Q: A tyrosine on one helix of the target, a PadR family transcriptional regulator from Chloroflexota, lies against the first helix of a 71-residue minibinder.

The target sequence is MSYKFLVLGLLSERPMSGYDIKKHVKTTLGAVTTASYGTLYPTLHKLLAEGSVEMQEIPQQGRPSKKLYFLTEQGRNELMAWLNRPAQADQVRREFLLKLYLARHLGAQQLREMVANRRRETETLLHTLEAGSHSVRTVEEQWIADYALSMCRAEINWLAQFEAQLGAA

The starting binder is SEEEDLDELNELSLDTELFVVDPDYYTFKMADRLMEDIRFLIKVTKNKKIRSKAEILLEIAKIQVEIKKNQ

The predicted pose of the binder on its target:
């Protein structure tokens, strides 16, 4: 997953230190995906090299200069062009669905257990999302939380019906 | 202040990690400056934990400079 547009989006709000960018990227990714953190650092240097982001050193009294990163006009144009394009279909790497596609290689009990395990995992996620509903959120964060809750509930309902079908067979 | 020292430690930790994972971005002058900034924090901080972590960052940066010299 490319973190480019997340970084451009964060810097569109205000200049940030490198650590502030790291911190906000980690927080935002945790809300949207479980994707790996490990490509942020090459992304930041790449954006500097491409001219989408610039760094300025801000003098400090009695301390080394503070590094702040800024969105450039080029970077802002790239961000706006990207936001205005239709969202691409997610590259869904859903291991569960792949295993369902290959389910003819499973015994009936193994299949039922795989489906039951997925339901329990999704129920745990739902509980976690519901427990966090008291947090202060921006409007956009609330939209994402509502989406996640709705998707968890829909998946749990489908899995429960599927388990019932497997039991009746 | 301790808060300022912690903020600076966090920034230097990021910069050191960037030097390790993307060494070609760093010139020797940039690496020397990074180490100078780390040494400054070691010198001025009154917090024992911050100093210990900064000393580790300095050793990491020194090792990365030696790796860069041999490329």

What surrounds that tyrosine?

A: The target's Tyr41 meets binder Leu14, Glu17, Leu18 and Val21. Nearby, target His45 touches the loop after the binder's first helix, while target Arg63 and Pro64 meet its first and second helices. All structures and binding effects described here are computed predictions, not measurements.

Q: What does the binder mutation Leu18Ser do?

A: It scores far below the starting design. Leu18 rests against target Tyr41 and His45, and with serine the binder has no reliable placement. This interface may depend on leucine's nonpolar bulk.

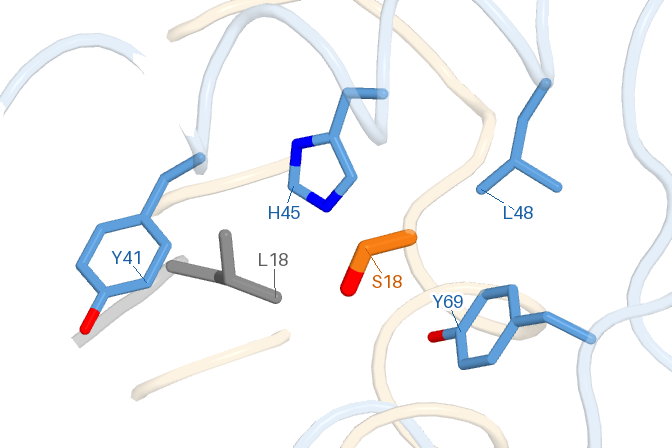
Leu18Ser overlaid on the earlier pose, with the old side chain gray, the new one orange, and target residues, including Tyr41 and His45, blue. Throughout, dashed lines are the polar contacts of just the one model drawn; the description keeps to bonds found in a majority of the models.

Q: How about Glu11Asn with Asp22Gln?

A: That is a large predicted loss. Originally, Glu11 hydrogen-bonds to target Ser17 and the backbone of Gly18 and Tyr19, and Asp22 to target His45. The variant's position is uncertain, and neither mutation can be blamed alone.

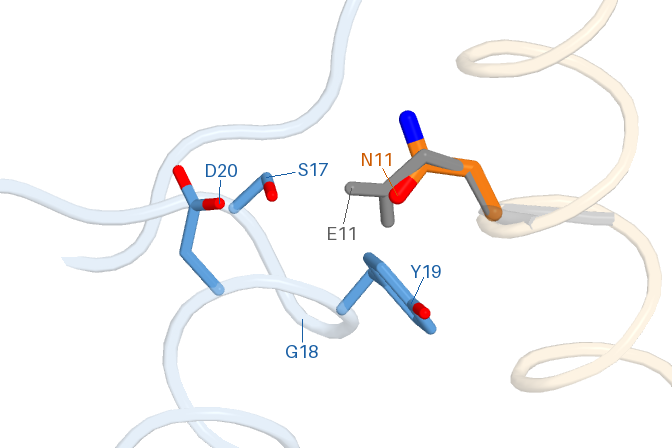
Glu11Asn overlaid on the earlier pose, beside target Ser17, Gly18 and Tyr19.

Q: And Glu11Asp with Leu18Ser?

A: The pair is far inferior by the score, with no dependable pose. Aspartate keeps the charge but may be too short for Glu11's hydrogen bonds. Leu18Ser alone already costs heavily, so aspartate's share is unknown.

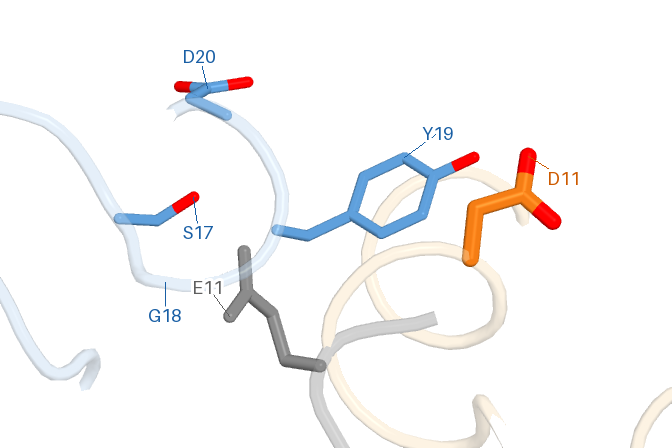
Glu11Asp superimposed on the earlier pose, near target Ser17, Gly18 and Tyr19.

Q: What about Glu11Tyr alone?

A: It scores below the start, and the binder cannot be placed with confidence. A bulky ring probably cannot reproduce the way a carboxylate accepts hydrogen bonds from the target's serine and backbone.

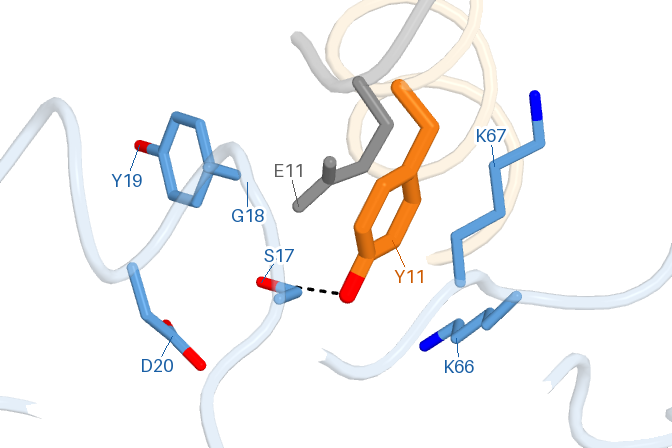
Glu11Tyr with target Ser17, Gly18, Tyr19 and Lys67.

Q: What happens with Glu8Leu and Leu14Phe?

A: The predicted effect is positive, making this the best design so far. Leu14 touches target Gly18 and Tyr41; Phe14 also reaches Tyr19, Lys22 and Leu44, suggesting that its ring fills the space better. Leu8 stays against target Pro64 but gives up Glu8's salt bridge to target Arg63. Binder Glu4 loses its own bridge, and Glu11 its contacts with target Tyr19. The credit belongs to the pair.

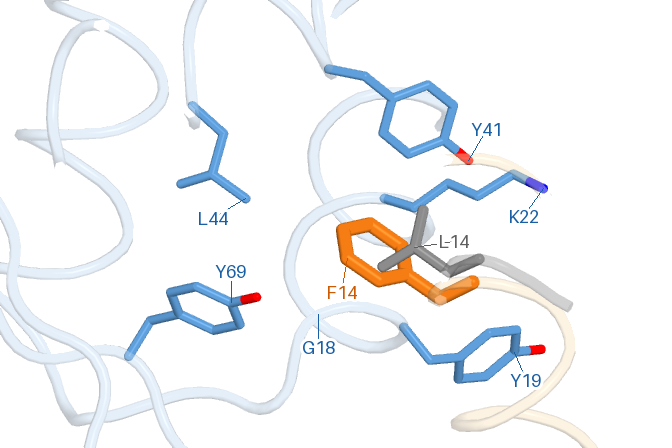
Leu14Phe among target Gly18, Tyr19, Lys22, Tyr41 and Leu44.

Q: From there, what do Phe14Glu and Val21Phe do?

A: They bring a large predicted loss. Glu14 keeps only target Gly18 and Tyr19, Phe21 loses valine's contact with target Tyr41, and binder Glu11 no longer bonds to target Ser17. Either a charge in the ring's place or excess bulk at 21 could be responsible.

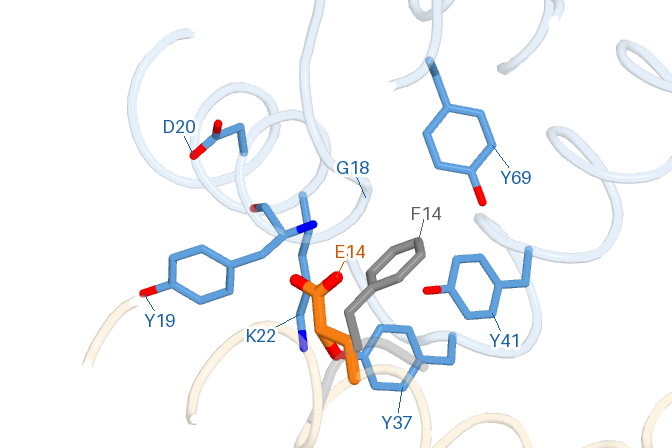
Phe14Glu with target Gly18, Tyr19, Lys22 and Tyr41.

Q: And Glu11Ser with Glu17Tyr?

A: This variant scores below the best design so far. Ser11 makes no lasting contact, whereas glutamate bonds to target Ser17. Tyr17 still leans on target Tyr41, but lacks Glu17's hydrogen bond to it and salt bridge to target Lys22. Both changes plausibly contribute.

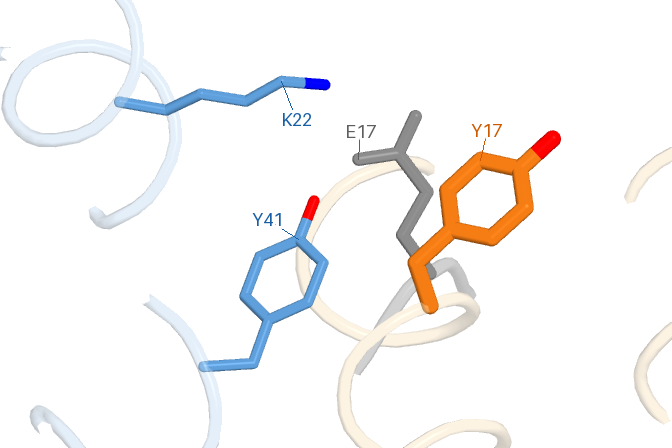
Glu17Tyr beside target Lys22 and Tyr41.

Q: How does Tyr25Leu fare?

A: It scores about level and is not kept. Either side chain lies against target His45, so that contact apparently needs no ring. Binder Glu11 meanwhile trades its bond to target Ser17 for contact with target Lys66.

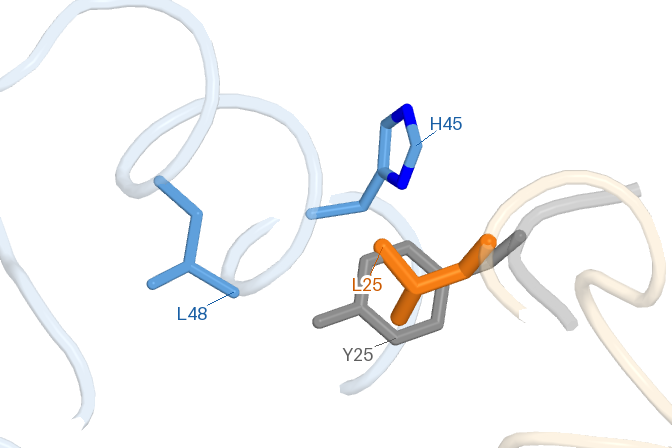
Tyr25Leu beside target His45 and Leu48.

Q: And Tyr25Phe?

A: That gives a predicted gain and is carried forward. Phe25 keeps target His45 and adds Leu48, although binder Glu11 loses its bond to target Ser17. Without the hydroxyl, the ring may settle more easily against the nonpolar leucine.

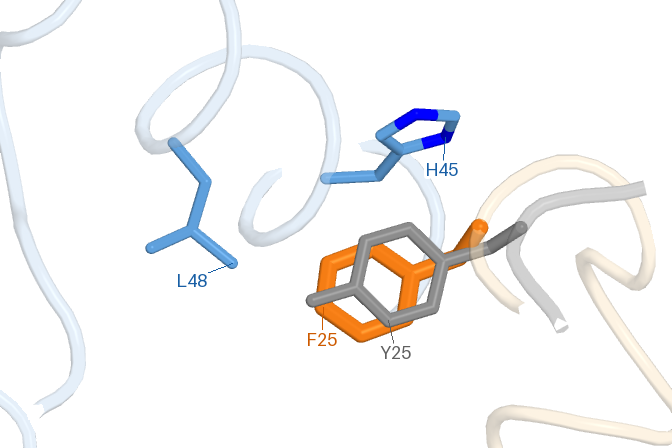
Tyr25Phe beside target His45 and Leu48.

Q: What does Glu17Trp do?

A: Its predicted effect is negative. Like tyrosine, tryptophan touches target Tyr41 but forfeits the hydrogen bond to it and the salt bridge to target Lys22. Aromatic surface seems a poor exchange for those polar partnerships.

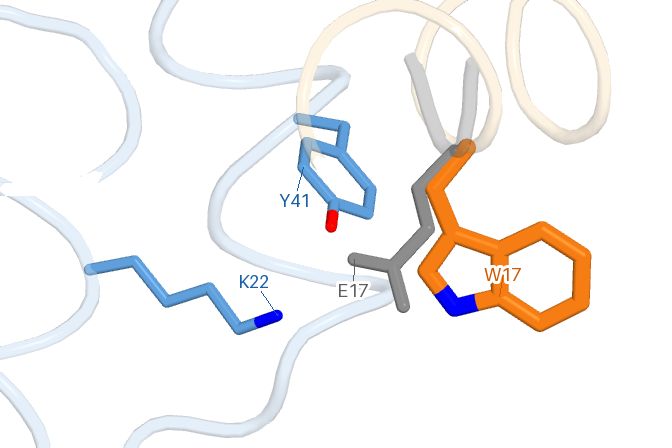
Glu17Trp beside target Lys22 and Tyr41.

Q: What about Leu18Ser on the present design?

A: It scores above the best design so far and replaces it. Here Leu18 touches only target Tyr41; serine keeps that contact and hydrogen-bonds to target His45. Binder Val21 and Asp22 now reach target Pro42, and Glu11 regains its bond to target Ser17. The same mutation is heavily penalized in the starting design, so perhaps Leu8, Phe14 and Phe25 between them now hold the binder well enough for a small residue to allow a closer fit.

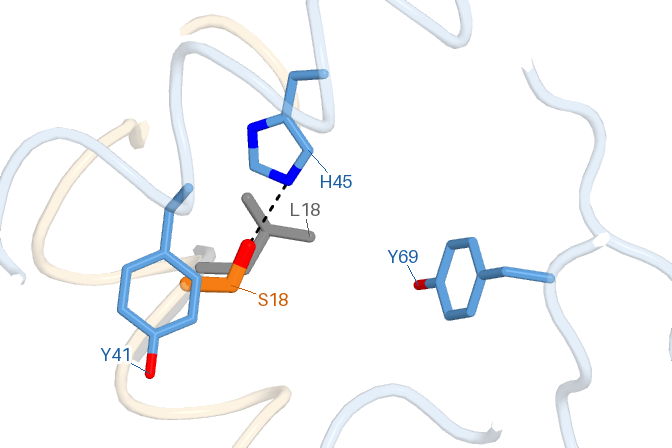
Leu18Ser with target Tyr41, His45 and Tyr69.

Q: How do Leu8Pro and Phe14Leu fare?

A: They are far inferior by the score. No trustworthy pose remains to compare with Leu8's contact on target Pro64 or Phe14's broad packing. Proline may disrupt the binder's first helix, and leucine fills less space, but their effects are not separated.

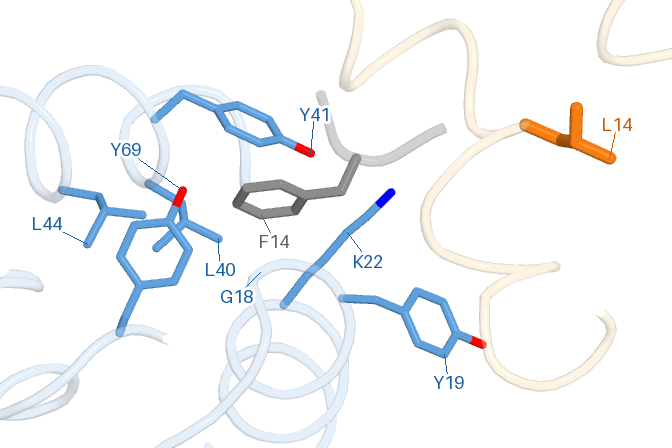
Phe14Leu overlaid on the earlier pose, among target Gly18, Tyr19, Lys22, Tyr41 and Leu44.

Q: And Phe25Tyr with Asp37Leu?

A: The predicted effect is neutral, and neither is kept. Tyr25 retains target His45 but loses Leu48, Leu37 touches target Pro64 as aspartate does, and binder Phe40 leaves target Arg63. Leucine might offset a cost at 25, though the contacts do not show how.

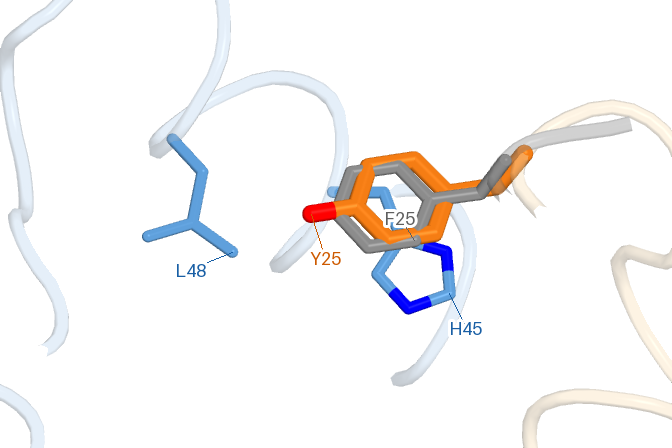
Phe25Tyr beside target His45 and Leu48.

Q: What about Phe25Ile with Asp37Ile?

A: That is a predicted loss. Ile25 meets target His45 without reaching Leu48, while Ile37 keeps target Pro64. The previous variant also loses Leu48 yet scores level, so that contact alone does not explain the result.

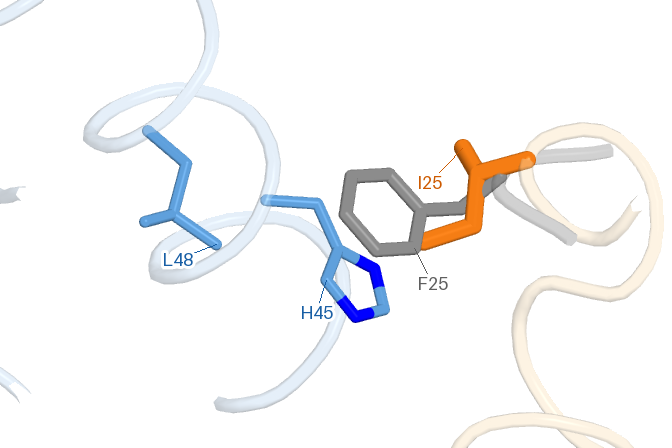
Phe25Ile beside target His45 and Leu48.

Q: What does Ser18Ile do?

A: It scores far below the best design so far. Isoleucine still touches target Tyr41 but loses the hydrogen bond to target His45, and binder Val21 and Asp22 lose target Pro42. Its branched bulk may prop the surfaces apart.

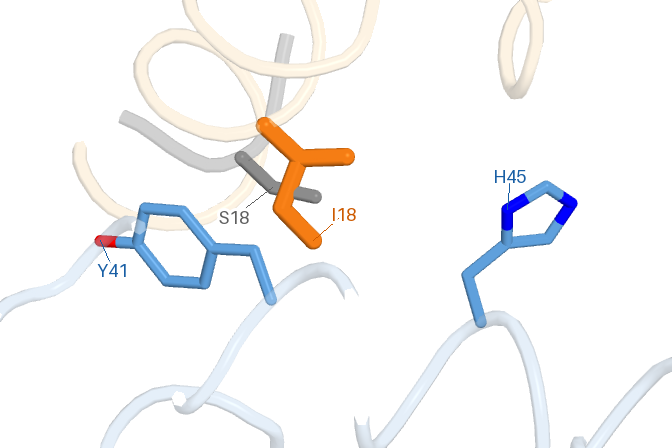
Ser18Ile beside target Tyr41 and His45.

Q: And Phe25Glu with Phe40Asp?

A: The predicted effect is strongly negative. Glu25 keeps target His45 but not Leu48. Phe40 covers target Gly62, Arg63 and Pro64, whereas Asp40 only grazes the proline. Replacing rings with charges probably removes useful packing, in unknown shares.

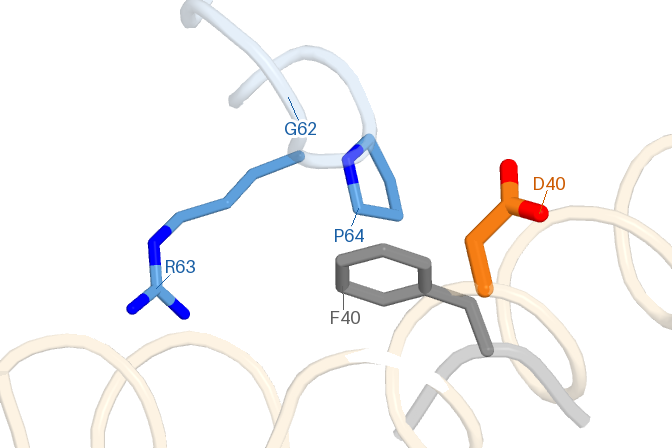
Phe40Asp beside target Gly62, Arg63 and Pro64.

Q: Which design is best overall?

A: The one carrying Glu8Leu, Leu14Phe, Leu18Ser and Tyr25Phe, which scores far above the start and has a confidently predicted interface.

Its sequence is SEEEDLDLLNELSFDTESFVVDPDFYTFKMADRLMEDIRFLIKVTKNKKIRSKAEILLEIAKIQVEIKKNQ

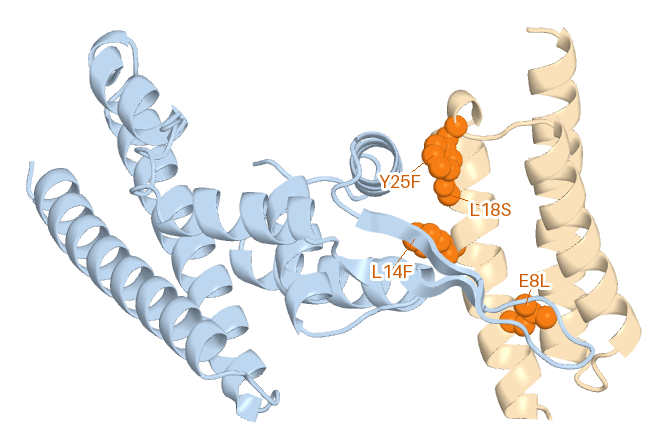
The final complex, with the target pale blue, the binder pale orange, and side chains that differ from the start as orange spheres.

Q: What does this target want from a binder?

A: The predictions favor phenylalanine at binder position 14, between target Tyr19 and Tyr41, together with leucine at 8. They favor another phenylalanine at 25, against target His45 and Leu48, and probably one at 40, over target Pro64, though only 25 is varied alone.

For polar contacts, they favor glutamate at 11, facing target Ser17 and the adjoining backbone, and at 17, facing target Lys22 and Tyr41. Serine at 18, bonding to target His45, is favored only with the other retained mutations in place. Designs score lower with aromatics replacing either glutamate, with isoleucine at 18, and in combinations that put acids in place of the phenylalanines or proline in the first helix.